# Mutations in a minibinder against an Ignisphaera proteasome assembly chaperone family protein

The target was a proteasome assembly chaperone family protein from Ignisphaera, and the sequence used may represent one domain of it.

Target sequence: MKGYKVNIVKPISFNTKPVLVTGFHGYGAVGYLATRYMVSKLGMELIGFIETPFTVDFTSVEEYGFSKPHEIFAKQLNDIGVIVVLNRVNPERRFISSYVKAFIDIVMNFNVDEVFLIGGLDMRFREGVEEFRWLKTKSSKRELNAPYFIRGAYIVGPLASLILALNEYNIPATTNFSIYRT

The binder was a helical miniprotein of 66 residues.

Starting binder sequence: MLDELFEDLQKYMNREEFADLIIGISVYVAKYGVDDEEEAFYFLERVNKRHGLEDKFEDDFDDFFN

A model of the two together, with the target as the first chain:
């Protein structure tokens, strides 16, 4: 079946089980901007990409070459192996299941210890002075000093698809939803 | 200022400090944006609408220049 597929072009080894960070466009594009900023400021190396099941019709010039819709960056930061999946666009809805499988394949193939997801939360949902809200999958032991995500509020899009899958696969993960202003 | 912070953190950062950094970057970006990426963000959002977020189509062309 055609779908999204992981393509590692530069093998990498980590001293310890790595962490994986990702995010998507949403209102405010916080997930995308935060992950792009991290890749740039940490000087992370392109090691692969998630291949699309369709012909790509956009690109940009980057220091490493021409960009792809879903890129995989890595770096060993002292004691921390870090992988970032940079999503320059959201996965296509028709293929979201295969994107989720490709993401889980990265987690399993690199023996990822913990996943950090980044999203945004519209200022209208702020209930006090908090700068972010968060949630975790059932296997995560992390506790953050901020209010948990609003009970009953919906999370939509590829972020939701990943949260559900990570929880089902018992992968430790947290998502932070940083408050953005329009 | 963030450049100096990242250089120091890369040398000495542990796992918990990195988790805090992720949150810090996310809050910073949400609050202030990232000056050197604003035009790239604007362009990519228009490309993203073309490929997957079609129901968010308002001001597509005007947003490109603003």
């Amino acid at each position: 079946m055609k779908g999204y597929k992981v393509n590692i072009v530069k093998p990498i080894s980590f001293n310890t089980k790595p962490v994986l960070v990702t995010g998507f466009h949403g209102y405010g594009a916080v997930g995308y901007l935060a992950t792009r900023y991290m890749v740039s400021k940490l000087g992370m190396e392109l090691i692969g990409f998630i291949e699309t099941p369709f012909t790509v019709d956009f690109t940009s010039v980057e220091e490493y070459g021409f960009s792809k819709p879903h890129e995989i960056f890595a770096k060993q930061l002292n004691d921390i192996g870090v992988i970032v999946v940079l999503n320059r666009v959201n996965p296509e809805r028709r293929f979201i299941s295969s994107y989720v499988k490709a993401f889980i394949d990265i987690v399993m193939n690199f023996n990822v210890d913990e996943v950090f997801l980044i999203g945004g939360l519209d200022m209208r949902f702020r209930e006090g002075v908090e700068e972010f809200r968060w949630l975790k999958t059932k296997s995560s032991k992390r506790e953050l000093n901020a209010p948990y995500f609003i009970r009953g509020a919906y999370i939509v899009g590829p972020l939701a698809s990943l949260i559900l899958a990570l929880n089902e696969y018992n992968i430790p993960a947290t998502t932070n939803f940083s408050i953005y202003r329009t | 200022m963030l450049d100096e912070l990242f250089e120091d953190l890369q040398k000495y950062m542990n796992r918990e400090e990195f988790a805090d950094l992720i949150i810090g970057i996310s809050v910073y970006v949400a609050k202030y944006g990232v000056d050197d990426e604003e035009e790239a963000f604007y362009f990519l959002e228009r490309v993203n609408k073309r490929h997957g977020l079609e129901d968010k189509f308002e001001d597509d062309f005007d947003d490109f220049f603003n």

The site combined a target helix bearing L33, A34, Y37, M38, K41 and L42 with hydrophobic strand residues, including V19, V21, I80, F116 and I118. Polar groups such as D113, E131, R142 and N176 were also present.

All structures and outcomes here were computed by a prediction model, and none was measured in an assay. Each variant was compared with its parent, the best design up to that point.

## Helix 3 and helix 1

The binder mutation L44->M, in helix 3, left the predicted ranking about the same. Methionine, similarly hydrophobic but more flexible, rested against target Y32 as leucine had. Small changes elsewhere, including a new hydrogen bond from binder S26 to target S178, brought no net benefit, and the starting design remained the parent.

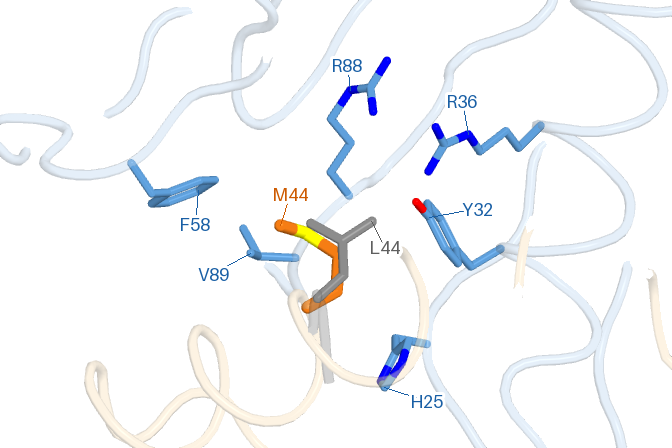
L44->M is shown near target Y32, R36 and F58, with the old side chain in gray, the new one in orange and target residues in blue. These views use one predicted model apiece and draw its polar contacts as dashes; the description keeps to bonds found in a majority of the models.

F41->M, in the same binder helix, was also neutral in the model and was not kept. Phenylalanine had lain against target H25 and A29, whereas methionine found no steady partner, suggesting that the ring's contacts contributed little.

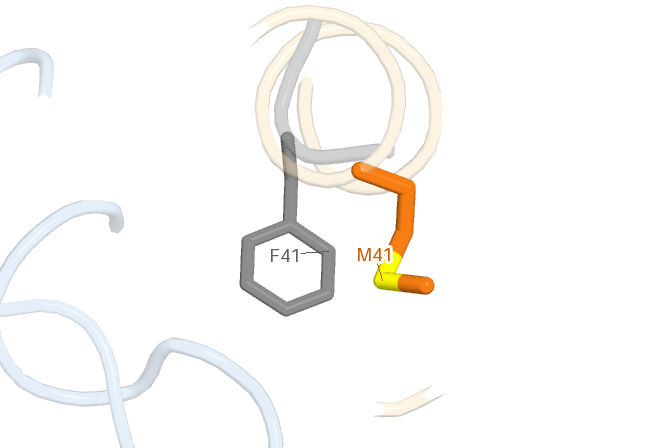
F41->M is shown with the old binder overlaid on the new pose and no target residue near enough to draw.

In binder helix 1, L2->A made no appreciable difference to predicted binding. Leucine had only grazed target Y37, so little was probably at stake when alanine fell out of reach. The parent was retained.

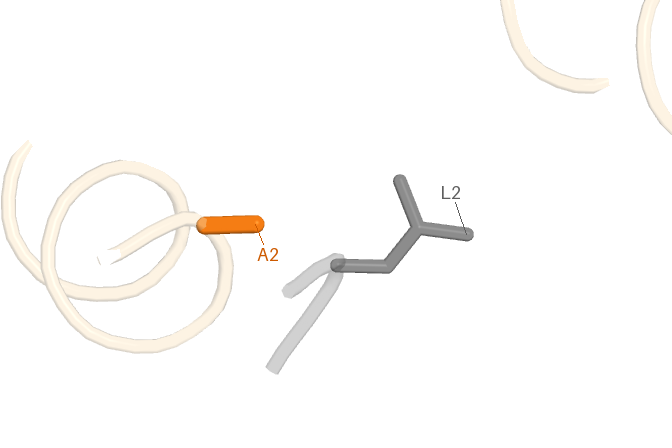
L2->A is shown with the old binder superposed on the new pose and no target residue in drawing range.

The variant carrying F6->Y ranked level with the parent and was set aside. The binder's phenylalanine had leaned on target K41 and L42, while tyrosine met Y37 and K41. Either ring could plausibly cover the aliphatic stem of the lysine.

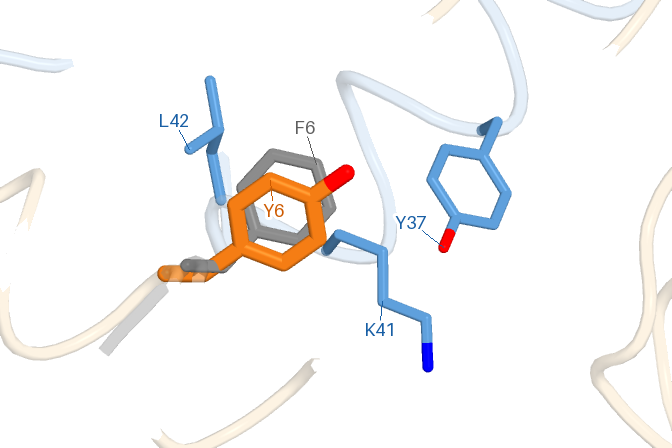
F6->Y is shown beside target Y37, K41 and L42.

F6->W likewise gave neither a predicted gain nor a loss, and phenylalanine stayed. The larger ring reached target Y37, K41 and L42 together, but the pose shifted and binder V34 lost touch with Y37. This position appeared to accept different aromatic rings without rewarding extra size.

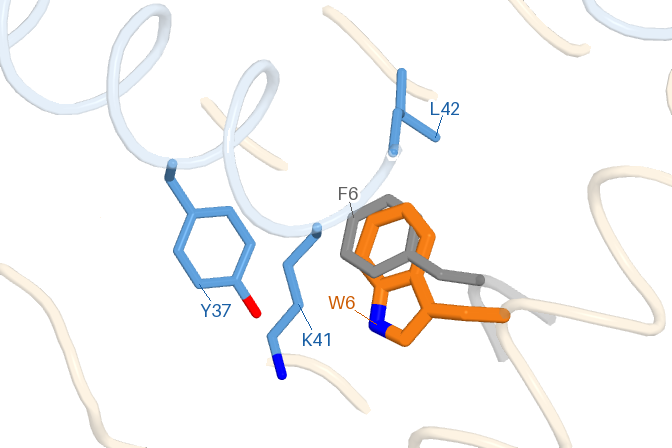
F6->W is shown with target Y37, K41 and L42.

## Helix 2 and the flanking helices

With F18->Y in binder helix 2, the modelled interface deteriorated, and the mutation was rejected. Phenylalanine had occupied a hydrophobic pocket formed by target V19, L42, L77, I80 and V82. The model could not place the tyrosine variant reliably, so its contacts were uncertain. A hydroxyl would probably be hard to accommodate there, since it lengthens the side chain and needs a polar partner.

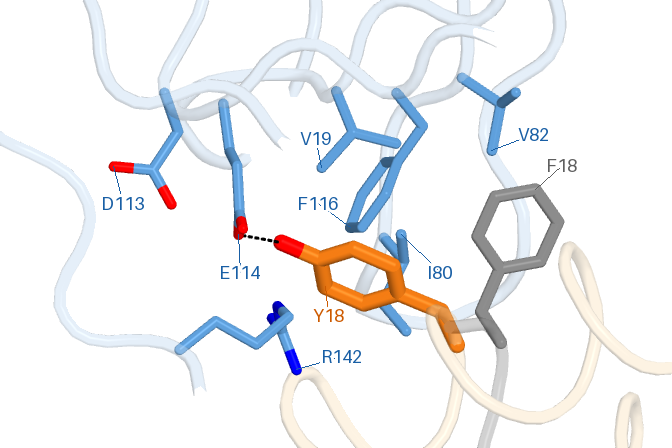
F18->Y is shown among target residues including V19, I80, V82 and F116.

K11->N, in binder helix 1, had no clear effect on the ranking and was not adopted. Both residues made a backbone hydrogen bond to target N78, an interaction that did not appear to need lysine's charge or length.

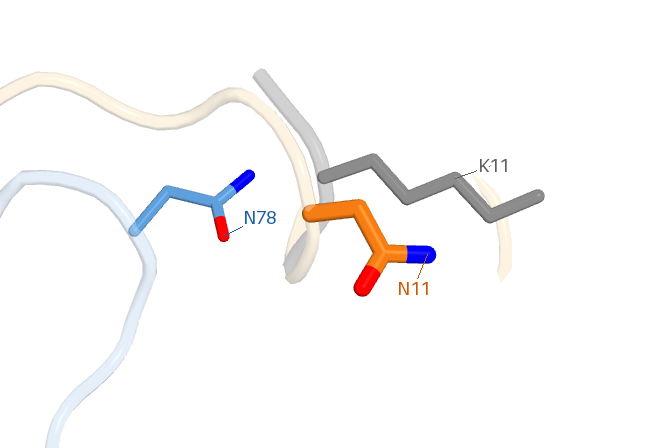
K11->N is shown next to target N78.

Predicted binding also held steady with A19->E in binder helix 2. Glutamate preserved alanine's contact with target F116 and added a salt bridge to R142. However, binder E16 lost its own bridge to that arginine, and the K11 backbone bond disappeared. One acid had apparently just replaced another as the partner of R142, and the parent stood.

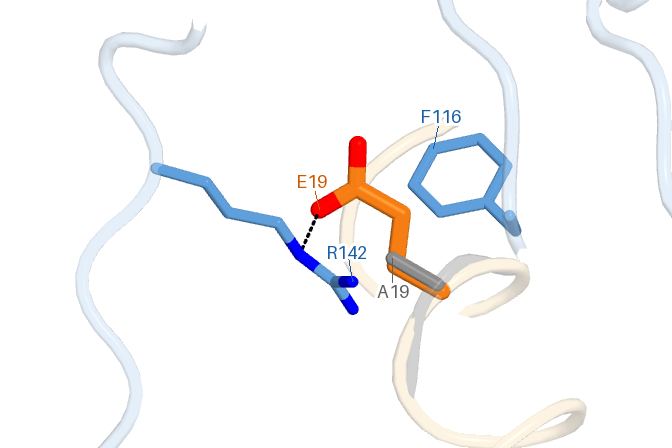
A19->E is shown with target F116 and R142.

F41->L, in binder helix 3, ranked about as well as the parent and was not carried forward. Leucine still touched target A29 but no longer H25, while binder D36 gained a salt bridge to target R36. Together with the methionine variant, this indicated that an aromatic ring was dispensable here.

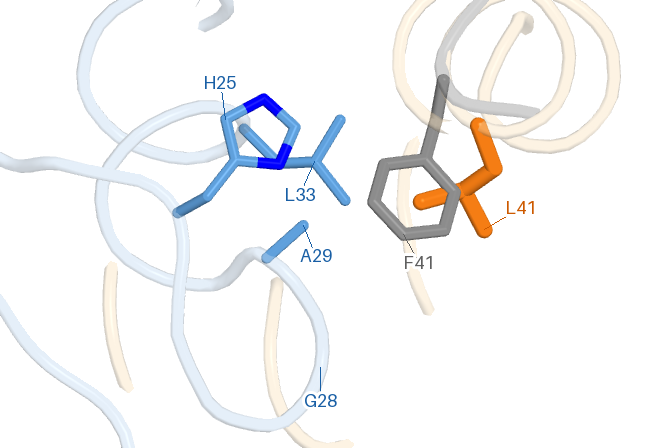
F41->L is shown near target H25, G28, A29 and L33.

N48->M, further along helix 3, was predicted to strengthen binding, and this variant became the parent. Asparagine had contacted target V89 and hydrogen-bonded to the backbone of N90, yet methionine had no steady target contact. New interactions arose elsewhere: binder I23 met target N176, binder Y28 met target Y37, and binder R46 formed a salt bridge with target E131. The benefit was therefore probably indirect. Methionine suits a helix better than asparagine does and may have altered how helix 3 settled.

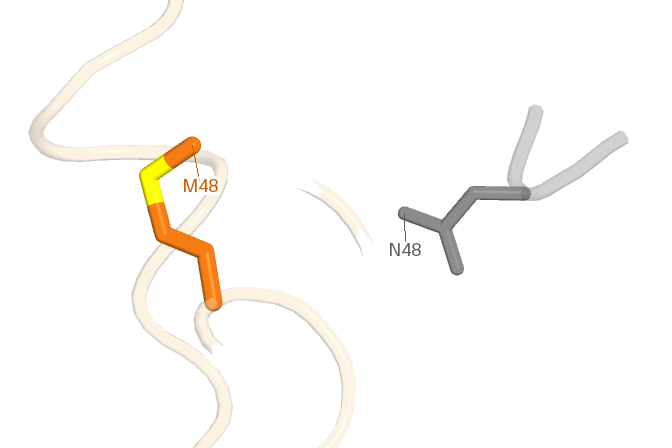
N48->M is shown with the old binder laid over the new pose and no target residue close enough to include.

On this new parent, D3->A in helix 1 left the ranking essentially unchanged and was not kept. Alanine gave up the salt bridge to target K41, while binder Q10 gained a hydrogen bond to the backbone of target L42. The bridge seemed expendable, as ion pairs at the edge of an interface often are.

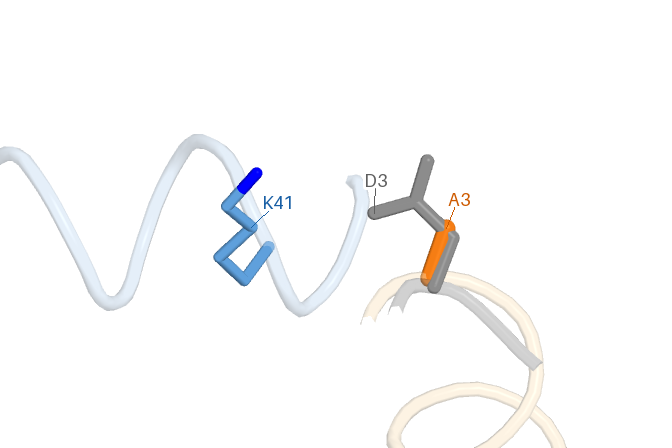
D3->A is shown beside target K41.

F18->L produced a large predicted gain and joined M48 in the parent. The binder's phenylalanine had contacted target V19, V21, L77, I80 and V82, whereas leucine retained only I80. Neighboring parts of helix 2 engaged more fully, with I25 reaching target M38, S26 hydrogen-bonding to S178 and K31 lying against E131. A smaller nonpolar side chain may have let the whole helix seat better, an interpretation consistent with the poorer ranking of the bulkier tyrosine.

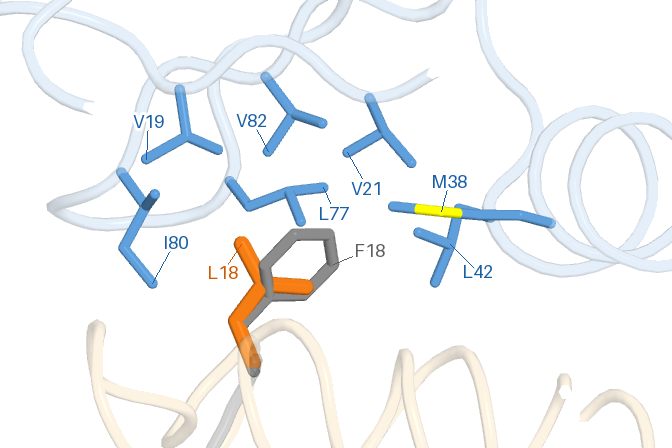
F18->L is shown among target V19, V21, M38, L42, L77, I80 and V82.

## Helix 1 and the end of helix 2

The binder mutation Y12->E, in helix 1, was predicted to weaken binding greatly and was discarded. Neither residue contacted the target steadily, although binder I25 lost its contact with target M38. Direct contacts at position 12 did not explain the result. Tyrosine may have supported the binder's own fold, or another charge may have been unfavorable in an already acidic protein.

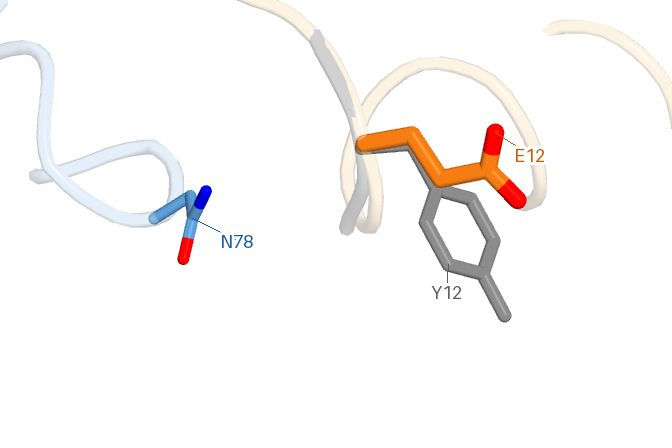
Y12->E is shown with target N78.

D3->L also ranked far worse, leaving the parent in place. The salt bridge to target K41 gave way to a glancing contact. Binder F6 moved from target Y37 toward L42, Y28 also lost Y37, and I25 lost M38. Because alanine had been tolerated, albeit in an earlier parent, the missing bridge alone was an unlikely explanation. The bulkier hydrophobic side chain may have disturbed the binder's seating along the target helix.

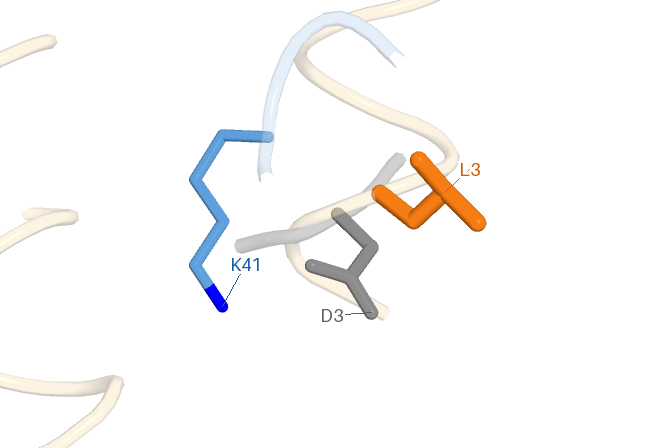
D3->L is shown next to target K41.

The modelled interface improved with V34->P, in the binder loop after helix 2, and the mutation was carried forward. Valine had touched target L33 and Y37. Proline kept only L33, while binder V29 took up contact with Y37 and released target V30. Binder K31 also lay less closely against target E131. Proline restricts the backbone, so it may have held the loop in a suitable shape while still offering a nonpolar surface to L33.

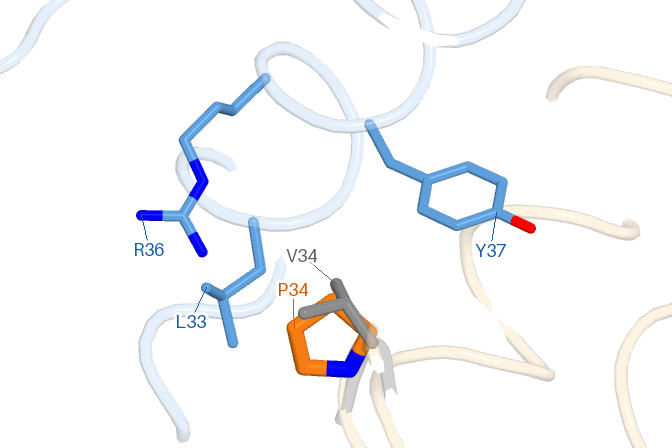
V34->P is shown with target L33, R36 and Y37.

Y12->E, introduced into the proline-containing parent, again caused a large predicted loss and was dropped. Tyrosine and glutamate each only brushed target N78. Further away, binder I23 lost target N176, and V29 slipped from target Y37 back to V30. The same outcome in two backgrounds supported an indirect role for position 12, though the mechanism remained unresolved.

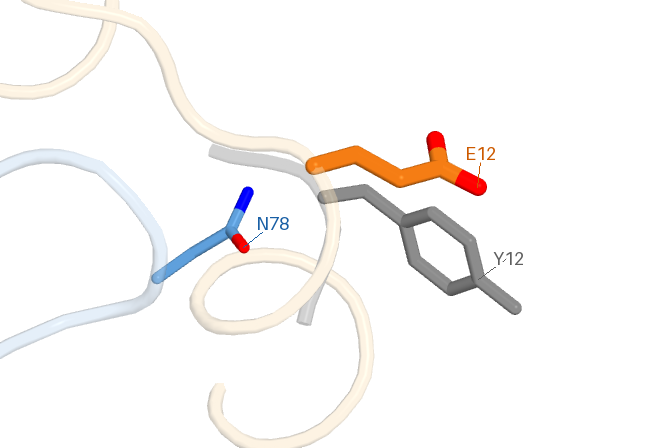
Y12->E is shown near target N78 in the proline-containing binder.

By the model, Y28->F in helix 2 made the binder neither more nor less likely to bind, and the parent was kept. Both rings lay against target Y37, which binder P34 now also reached. The interaction appeared to depend little on the hydroxyl.

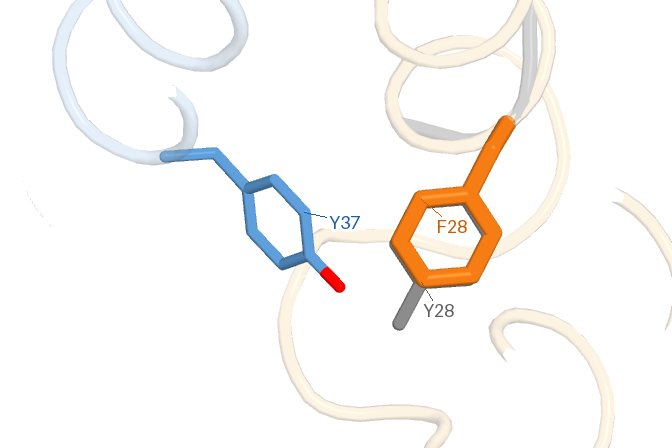
Y28->F is shown beside target Y37.

## The complete interface

The best design combined N48->M, F18->L and V34->P. It ranked far better than the start, and its interface was predicted with confidence.

Final binder sequence: MLDELFEDLQKYMNREELADLIIGISVYVAKYGPDDEEEAFYFLERVMKRHGLEDKFEDDFDDFFN

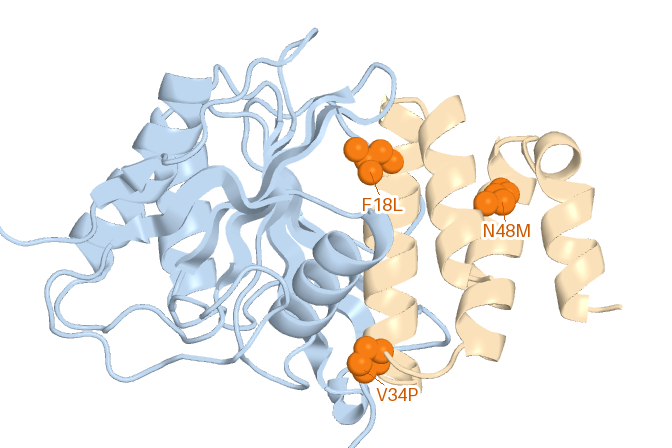
The whole final complex is shown with the target in pale blue, the binder in pale orange and side chains differing from the start as orange spheres.

The predictions favored an interface carried mainly by binder helix 2, with help from helix 1 and no steady contribution from helix 3 contacts. Its center was aliphatic: L18 met target I80, I22 met V21, M38, F116 and I118, I23 met F132 and L144, and I25 and V29 lined the target helix around A34 and Y37. Aromatic rings at binder positions 6 and 28 flanked target Y37. Polar links ran from binder R15 to target D113, E16 to R142, S26 to N176 and K31 to E131, although many of these nonpolar and polar positions were never varied.

The clearest predicted preferences were for a moderately sized nonpolar residue at binder position 18, proline at 34 and methionine over asparagine at 48. The model disfavored tyrosine at 18, leucine at 3 and glutamate in place of Y12. A larger ring at 6 or an additional acid near target R142 brought no benefit, so the predictions favored a well-seated central helix over extra contacts from any single side chain.